A phenylalanine on a helix of a bacterial polyketide cyclase is the landmark of this site, where both chains of an antibody Fv meet the target. All structures and binding effects described here are computational estimates, and it would take experiments to confirm them.

The target sequence: MHQVNRIIDAPAAAVWRVLIDTREWPLWGPSVRAVESPSPLIGPGLRGRIQTPVGLWLPFEITRWEPEHAWAWRIAGLDATGHRVAALDPGRCCVTFDIPRWAPFYRLVCDVALRRIEDRARP

The starting antibody: VH: QVELVQSGAEVKKPGESLKISCKGSGYTFTEFSIGWVRQAPGKGLEWMGEIDPEDSETEYSPSFQGQVTISADKSISTAYLQWSSLKASDTAMYYCARDIGRGGVYYYWGQGTLVTVSS VL: DIALTQPASVSGSPGQSITISCTGTSSDTVIYDFVSWYQQHPGKAPKLMIYEATERPSGVSNRFSGSKSGNTASLTISGLQAEDEADYYCSSVDYIKNYVVFGGGTKLTVL

Predicted starting complex, target first:
């Protein structure tokens, strides 16, 4: 399993809120232009649609859910990224994205995403 | 000190096989990918492909798929580029380069291996 | 397949600023957030000057800056010096189809 991570100078809870709020996804996810979701916050088994950068809408489903710790999803039937948060101390956390093996160059999208998540989570 | 050292220049005839090498040192070889870049005389840079030495997962440029084989031996920190049958049009400089994990961002480059294929 | 187009040559005088363009064929503008720029002097391996469209690696002069707008990335060299005379290549990645592409290159002449 390939992965990338970043130590973020923000509380784990603040980062978690940014990760699970679909309204935030277009602000930190470079490959997500827009989201249609039945709920602003994701949860186990939630299904919605994301818009790709070229305007194509794809269905998604939340396939892994560990409250305040981890989630993963499937997009158009393919297992996609995993997302994990671990507190280091009250003001810092380690955020890890798991990259699917069939998309090795997606790590560059994840690196940009992690930088943007830090910016979104800072007070 | 990160270093990529390539095998020496080659003079070959059409139809001959060739395997050139790129040895990495000064870092954990399996933590980074190795790309191969071709530059024909007086021409631009062309990406040929990239290998992850940890599991030998390889990606090829559409232009080079089936034309070359990229491989690695992680036990000796070495990546390889190989032809089964060289053509005169394979005459070029071949660089290996280390991807810093950002998908095609090559911060460290080998010195190049000049391959000359002529009758 | 994605193509990146650069001018064949650009020129400038010492002390001036010049800009080299890199225009892509893909409508996925996220690809242009991942543009890298390489400098190559004759007989030498390329050197990374810019990555992620705007980021400068350690040891690269702040005279080199990158920018991006739509499907075009740009490299700007300010305070042009004789040693800046080289070939410059842009590069990016198709993160869906998993390949890297280089632009055709630009010869910079310092007059």
């Amino acid at each position: 399993m390939h992965q990338v991570n970043r130590i973020i100078d923000a509380p784990a809870a603040a980062v978690w809120r940014v990760l699970i709020d679909t309204r935030e996804w277009p602000l930190w996810g470079p490959s997500v232009r827009a989201v249609e979701s039945p709920s602003p916050l994701i949860g186990p088994g939630l299904r919605g649609r994301i818009q790709t950068p070229v305007g194509l809408w794809l269905p998604f489903e939340i396939t892994r859910w560990e409250p305040e710790h981890a989630w993963a999803w499937r997009i158009a039937g393919l297992d996609a990224t995993g997302h994990r948060v671990a507190a280091l101390d009250p003001g810092r956390c380690c955020v890890t994205f798991d990259i699917p093996r069939w998309a090795p160059f997606y790590r560059l999208v994840c690196d940009v995403a992690l930088r943007r998540i830090e910016d979104r989570a800072r007070p | 000190q990160v270093e990529l050292v390539q095998s020496g220049a080659e003079v070959k005839k059409p139809g001959e096989s060739l395997k050139i090498s790129c040895k990495g040192s000064g870092y954990t070889f399996t933590e980074f990918s190795i790309g191969w870049v071709r530059q024909a005389p007086g021409k631009g840079l062309e990406w040929m492909g990239e290998i992850d030495p940890e599991d030998s997962e390889t990606e090829y440029s559409p232009s080079f798929q089936g034309q070359v084989t990229i491989s690695a031996d992680k036990s000796i920190s070495t990546a390889y580029l190989q032809w089964s049958s060289l053509k005169a049009s394979d005459t070029a400089m071949y660089y290996c380069a280390r991807d810093i994990g950002r998908g095609g961002v090559y911060y460290y480059w080998g010195q190049g291996t000049l391959v000359t294929v002529s009758s | 397949d994605i193509a990146l187009t650069q001018p064949a040559s650009v020129s400038g005088s010492p002390g001036q600023s010049i800009t080299i363009s890199c225009t892509g064929t893909s409508s996925d503008t996220v690809i242009y957030d991942f543009v890298s720029w390489y400098q190559q002097h004759p007989g030498k391996a390329p050197k990374l000057m810019i990555y992620e469209a705007t980021e400068r690696p350690s040891g690269v002069s702040n005279r080199f800056s990158g920018s991006k707008s739509g499907n075009t990335a740009s490299l700007t060299i300010s305070g042009l010096q004789a040693e800046d005379e080289a070939d410059y290549y842009c590069s990016s990645v198709d993160y869906i189809k998993n390949y890297v592409v280089f632009g055709g290159g630009t010869k910079l002449t310092v007059l």

Antibody residues are marked HC or LC for the heavy or light chain and numbered sequentially along each; unmarked residues are the target's. The phenylalanine, Phe105, shares its helix with Leu108, Val109 and Val112, followed by the charged Arg115 and Arg116.

What happens when LC V30W puts a tryptophan in CDR-L1?

Predicted affinity is far lower than at the start. LC Val30 rests against two loop prolines, Pro30 and Pro53, whereas tryptophan keeps only Pro53, and LC Asp28 loses its contact with that proline. Despite new contacts elsewhere, the indole seems too bulky here.

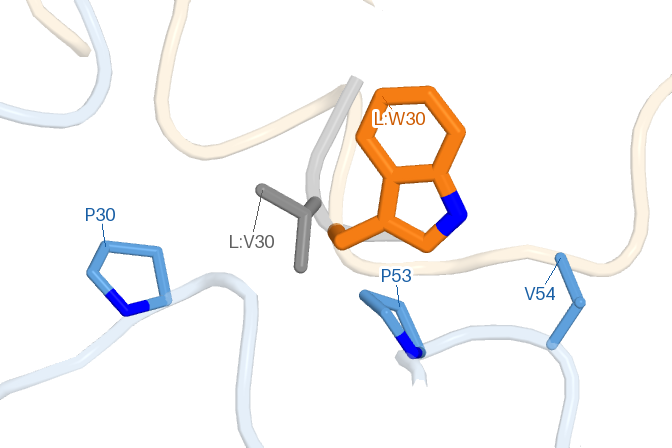
LC V30W is shown with the old side chain in gray, the new one in orange, and target Pro30, Pro53 and Val54 in blue. The close-ups each come from a single predicted structure, whose polar contacts are dashed; the text follows the consensus of the predictions, so the two can differ.

How does a charge reversal in CDR-H2, HC E50K, fare?

It brings a large predicted loss. Both side chains touch Phe105, but the salt bridge from HC Asp55 to Arg101 disappears. A positive charge may unsettle this acidic loop's pairing with the arginine.

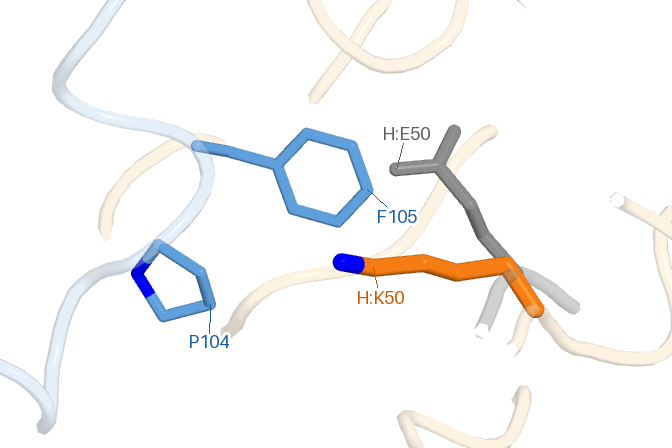
HC E50K appears beside target Pro104 and Phe105.

What does HC E57Q do in the same loop?

The result is a predicted gain, and this variant becomes the working design. Glutamate only grazes His2 and Arg101, while glutamine hydrogen-bonds to the Arg101 backbone. Its amide can donate a hydrogen bond where a carboxylate cannot, which plausibly explains the benefit.

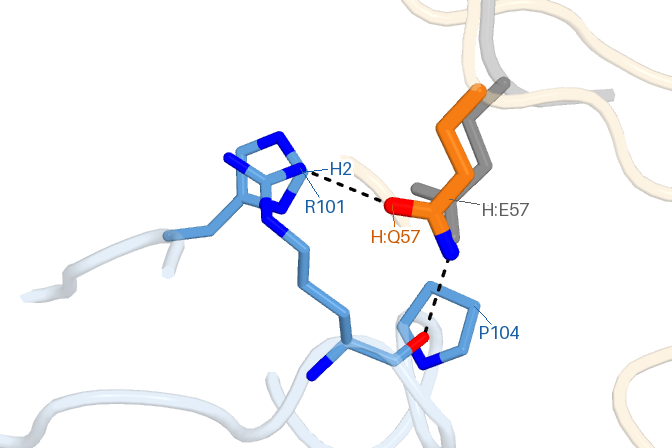
HC E57Q is drawn with target His2, Arg101 and Pro104.

What comes of exchanging aromatic rings in CDR-L3 with LC Y95W?

Predicted affinity falls far below that of the working design. Tryptophan meets Phe105, Tyr106 and Val109 just as tyrosine does, so the contacts alone do not explain the drop.

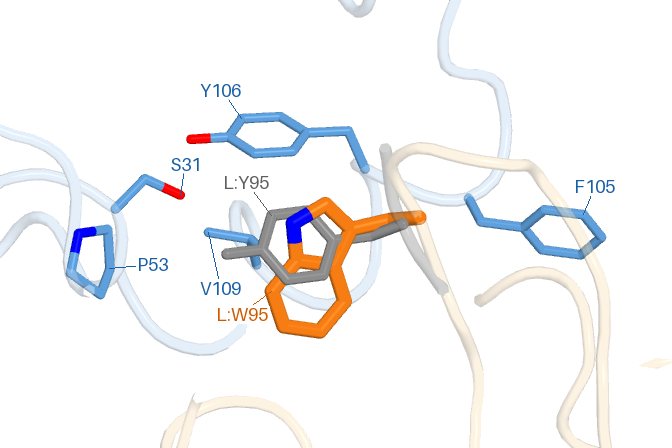
LC Y95W is shown among target Ser31, Pro53, Phe105, Tyr106 and Val109.

How does CDR-L1 respond to LC V30M?

This variant has lower predicted affinity. Methionine keeps Pro30 and reaches Val109 but gives up Pro53. Both larger replacements thus lose a proline, suggesting that compact valine fits the pair better.

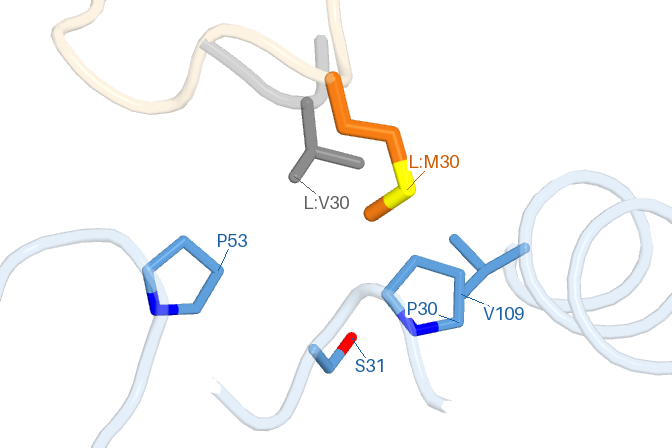
LC V30M appears with target Pro30, Ser31, Pro53 and Val109.

What if LC Y95E places an acid in CDR-L3?

A large predicted loss follows. The variant cannot be placed reliably on the target, so its contacts are unknown. Tyrosine lies against Phe105, Tyr106 and Val109, a largely nonpolar patch that probably suits a carboxylate poorly.

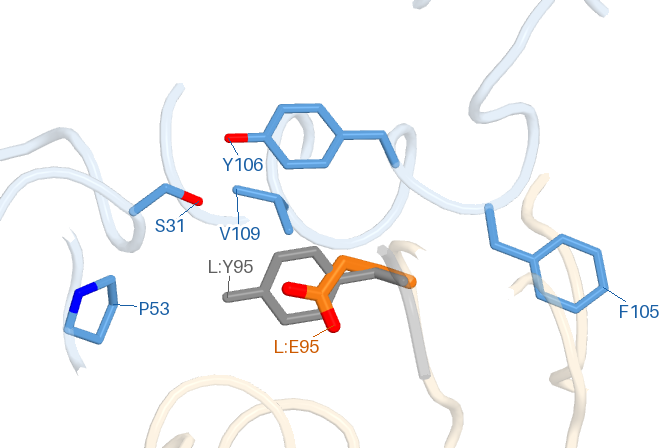
LC Y95E is drawn with target residues including Phe105, Tyr106 and Val109.

What is the effect of HC E59F in CDR-H2?

Predicted affinity is lower. Glutamate lies along both Pro104 and Phe105, but phenylalanine touches only Pro104. The rigid ring, though more hydrophobic, may be unable to follow the surface as the flexible side chain does.

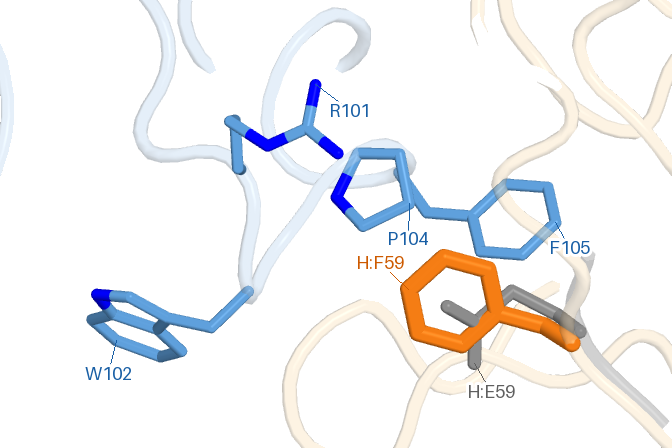
HC E59F is shown near target Arg101, Trp102, Pro104 and Phe105.

Where does HC G103R, in CDR-H3, lead?

It leads to a large predicted loss. The glycine just brushes Phe105 and Leu108, and with arginine no dependable binding arrangement emerges. A long, charged side chain may have no room beside those hydrophobic residues.

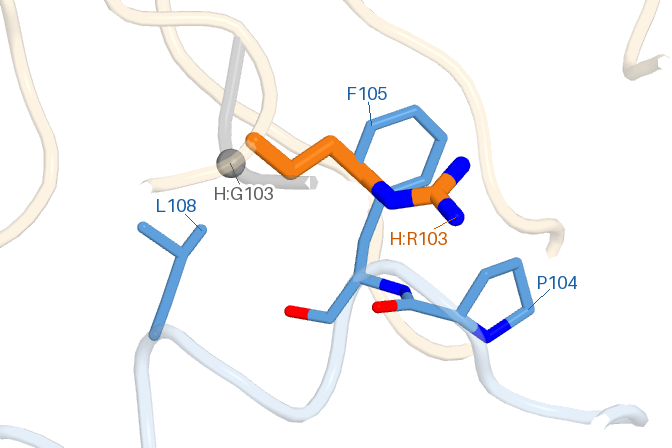
The HC G103R variant is laid onto the earlier design's pose, with target Pro104, Phe105 and Leu108.

What about shortening a CDR-L3 side chain with LC N98S?

Predicted affinity is higher, and the mutation joins HC E57Q in the working design. Serine stays against Pro104 and Phe105 but lacks asparagine's hydrogen bond to the Trp102 backbone, while HC Glu59 and LC Tyr95 lose touch with Phe105. These losses offer no clear reason for the improvement.

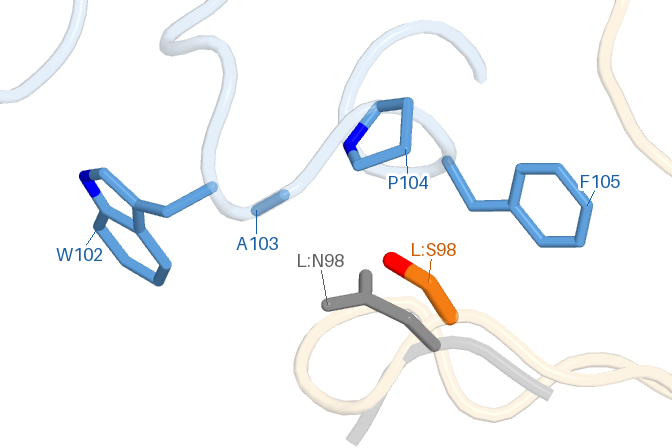
LC N98S appears with target Trp102, Ala103, Pro104 and Phe105.

How does LC F34I, replacing a ring in CDR-L1, compare?

It gives a predicted gain and is carried forward too. Phenylalanine covers Leu108, Val109 and Val112; isoleucine keeps Leu108 and Val109. Meanwhile HC Arg102 settles against Arg107 and Leu108, no longer near the like-charged Arg115, and HC Glu59 regains Phe105. The smaller residue may let neighboring loops sit better, outweighing the loss of HC Asp55's hydrogen bond to His2 and LC Ser98's contact with Pro104.

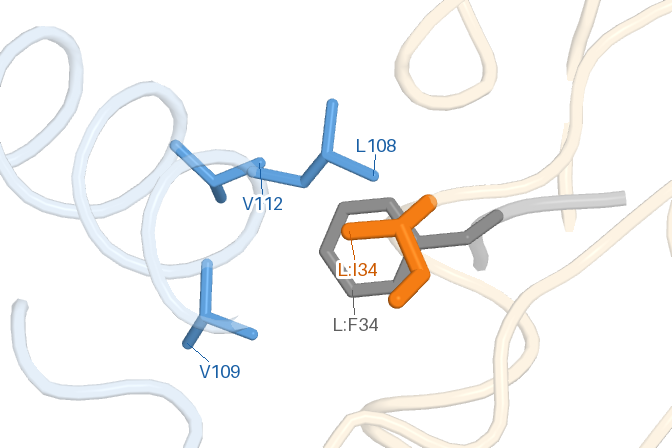
LC F34I is drawn against target Leu108, Val109 and Val112.

What does LC E52W change in CDR-L2?

Predicted affinity drops sharply. Glutamate runs alongside Leu108, Asp111 and Val112 and forms a salt bridge with Arg115. Tryptophan touches only Asp111 and Arg115 and cannot make that bridge. The charge pairing appears worth having even with the acidic Asp111 close by.

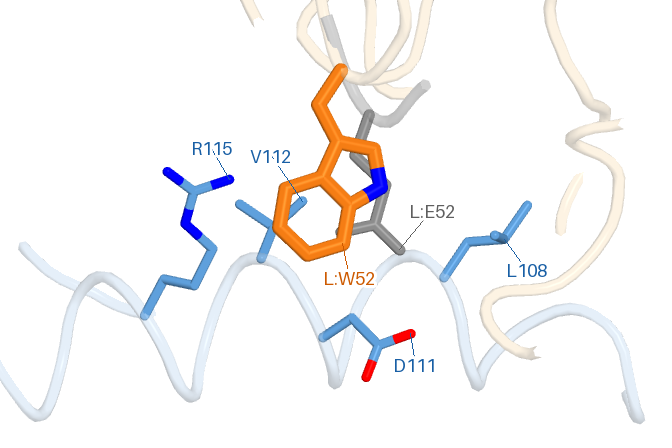
LC E52W is shown with target Leu108, Asp111, Val112 and Arg115.

What follows from LC D28S in CDR-L1?

The outcome is a predicted loss. Aspartate leans on Pro53, whereas serine merely skims Val54. LC Val30 also loses Pro30, Pro53 and Val109, so the aspartate may help position this stretch of the loop.

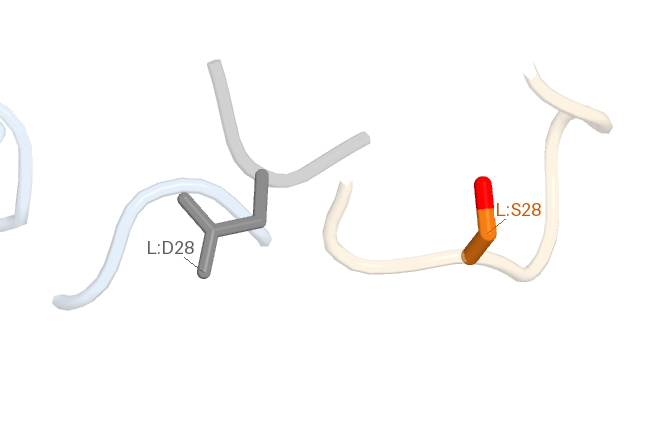
LC D28S is shown with the old binder laid onto the new pose and no target residue near enough to draw.

And if LC D33E lengthens an acid in that loop?

Predicted affinity is essentially unchanged, and the working design keeps aspartate. Either residue forms a salt bridge with Arg116, which suggests that this pairing tolerates a little extra length.

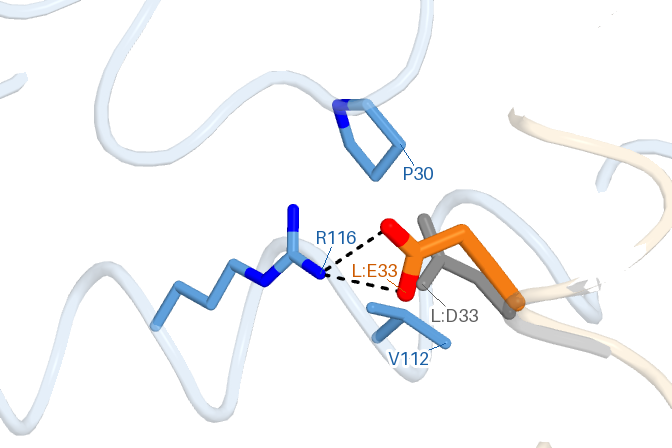
LC D33E appears near target Pro30, Val112 and Arg116.

What happens when LC I34A leaves just a methyl group facing the helix?

There is a large predicted loss. Alanine retains Leu108 but no longer reaches Val109, and LC Val30 parts from Pro53. This CDR-L1 position apparently needs enough bulk to span both helix residues.

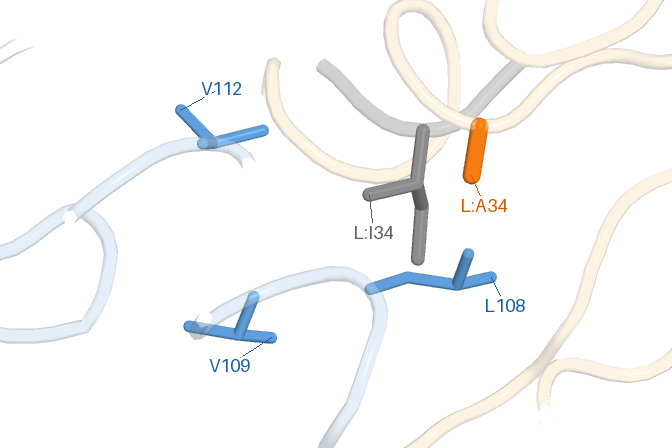
LC I34A is drawn with target Leu108, Val109 and Val112.

How does HC G104K play out in CDR-H3?

Predicted affinity is much lower. Lysine presses on Phe105, which glycine scarcely reaches, but the antibody shifts on the target. Arg101 loses both its salt bridge to HC Asp55 and its backbone hydrogen bond to HC Gln57, and HC Val105 leaves Leu108. Making room for lysine probably costs these interactions.

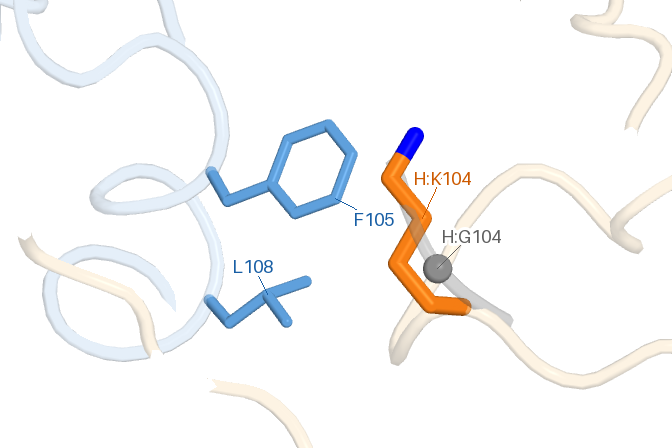
HC G104K is shown beside target Phe105 and Leu108.

What does an indole facing the helix, LC I34W, bring?

The predicted loss is large. Tryptophan adds Val112 to isoleucine's contacts with Leu108 and Val109, yet HC Arg102 loses Arg107 and Leu108, and HC Val105 loses Leu108. Taken with phenylalanine and alanine, this suggests a preferred middle size, big enough to cover the helix without keeping CDR-H3 away.

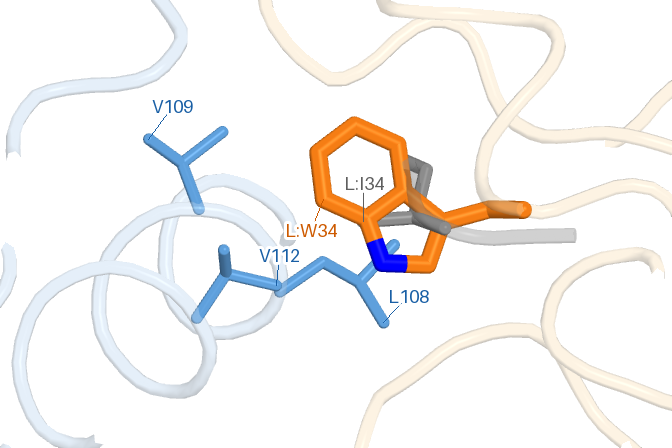
LC I34W appears against target Leu108, Val109 and Val112.

Which design comes out best overall?

It is the variant combining HC E57Q, LC N98S and LC F34I, which has a confidently modelled interface and far higher predicted affinity than the start.

Its sequence: VH: QVELVQSGAEVKKPGESLKISCKGSGYTFTEFSIGWVRQAPGKGLEWMGEIDPEDSQTEYSPSFQGQVTISADKSISTAYLQWSSLKASDTAMYYCARDIGRGGVYYYWGQGTLVTVSS VL: DIALTQPASVSGSPGQSITISCTGTSSDTVIYDIVSWYQQHPGKAPKLMIYEATERPSGVSNRFSGSKSGNTASLTISGLQAEDEADYYCSSVDYIKSYVVFGGGTKLTVL

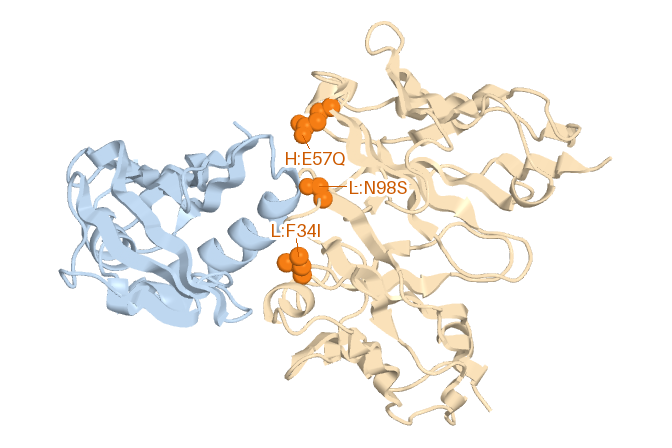
The whole final complex shows the target in pale blue, the binder in pale orange, and side chains that differ from the start as orange spheres.

So what does this target want from a binder?

The predictions favor a closely fitted cover for the hydrophobic helix. HC Trp47, HC Glu50, HC Glu59, LC Val93 and LC Val100 surround Phe105, while LC Tyr95, HC Val105 and the medium-sized, branched LC Ile34 cover Tyr106, Leu108 and Val109. Small serine is preferred to asparagine at LC 98, and compact LC Val30, supported by LC Asp28, suits the loop prolines.

Around that core, they favor complementary polar groups: acids at HC 55 for Arg101, LC 52 and LC 55 for Arg115, and LC 33 for Arg116, with HC Arg102 for Asp111 and an amide at HC 57 for the Arg101 backbone. They argue against long, basic replacements for HC Gly103, HC Gly104 or HC Glu50, an acid at LC 95, and trimming LC Ile34 or LC Asp28. Added aromatic bulk brings a predicted loss wherever it is tried, even against hydrophobic parts of the target.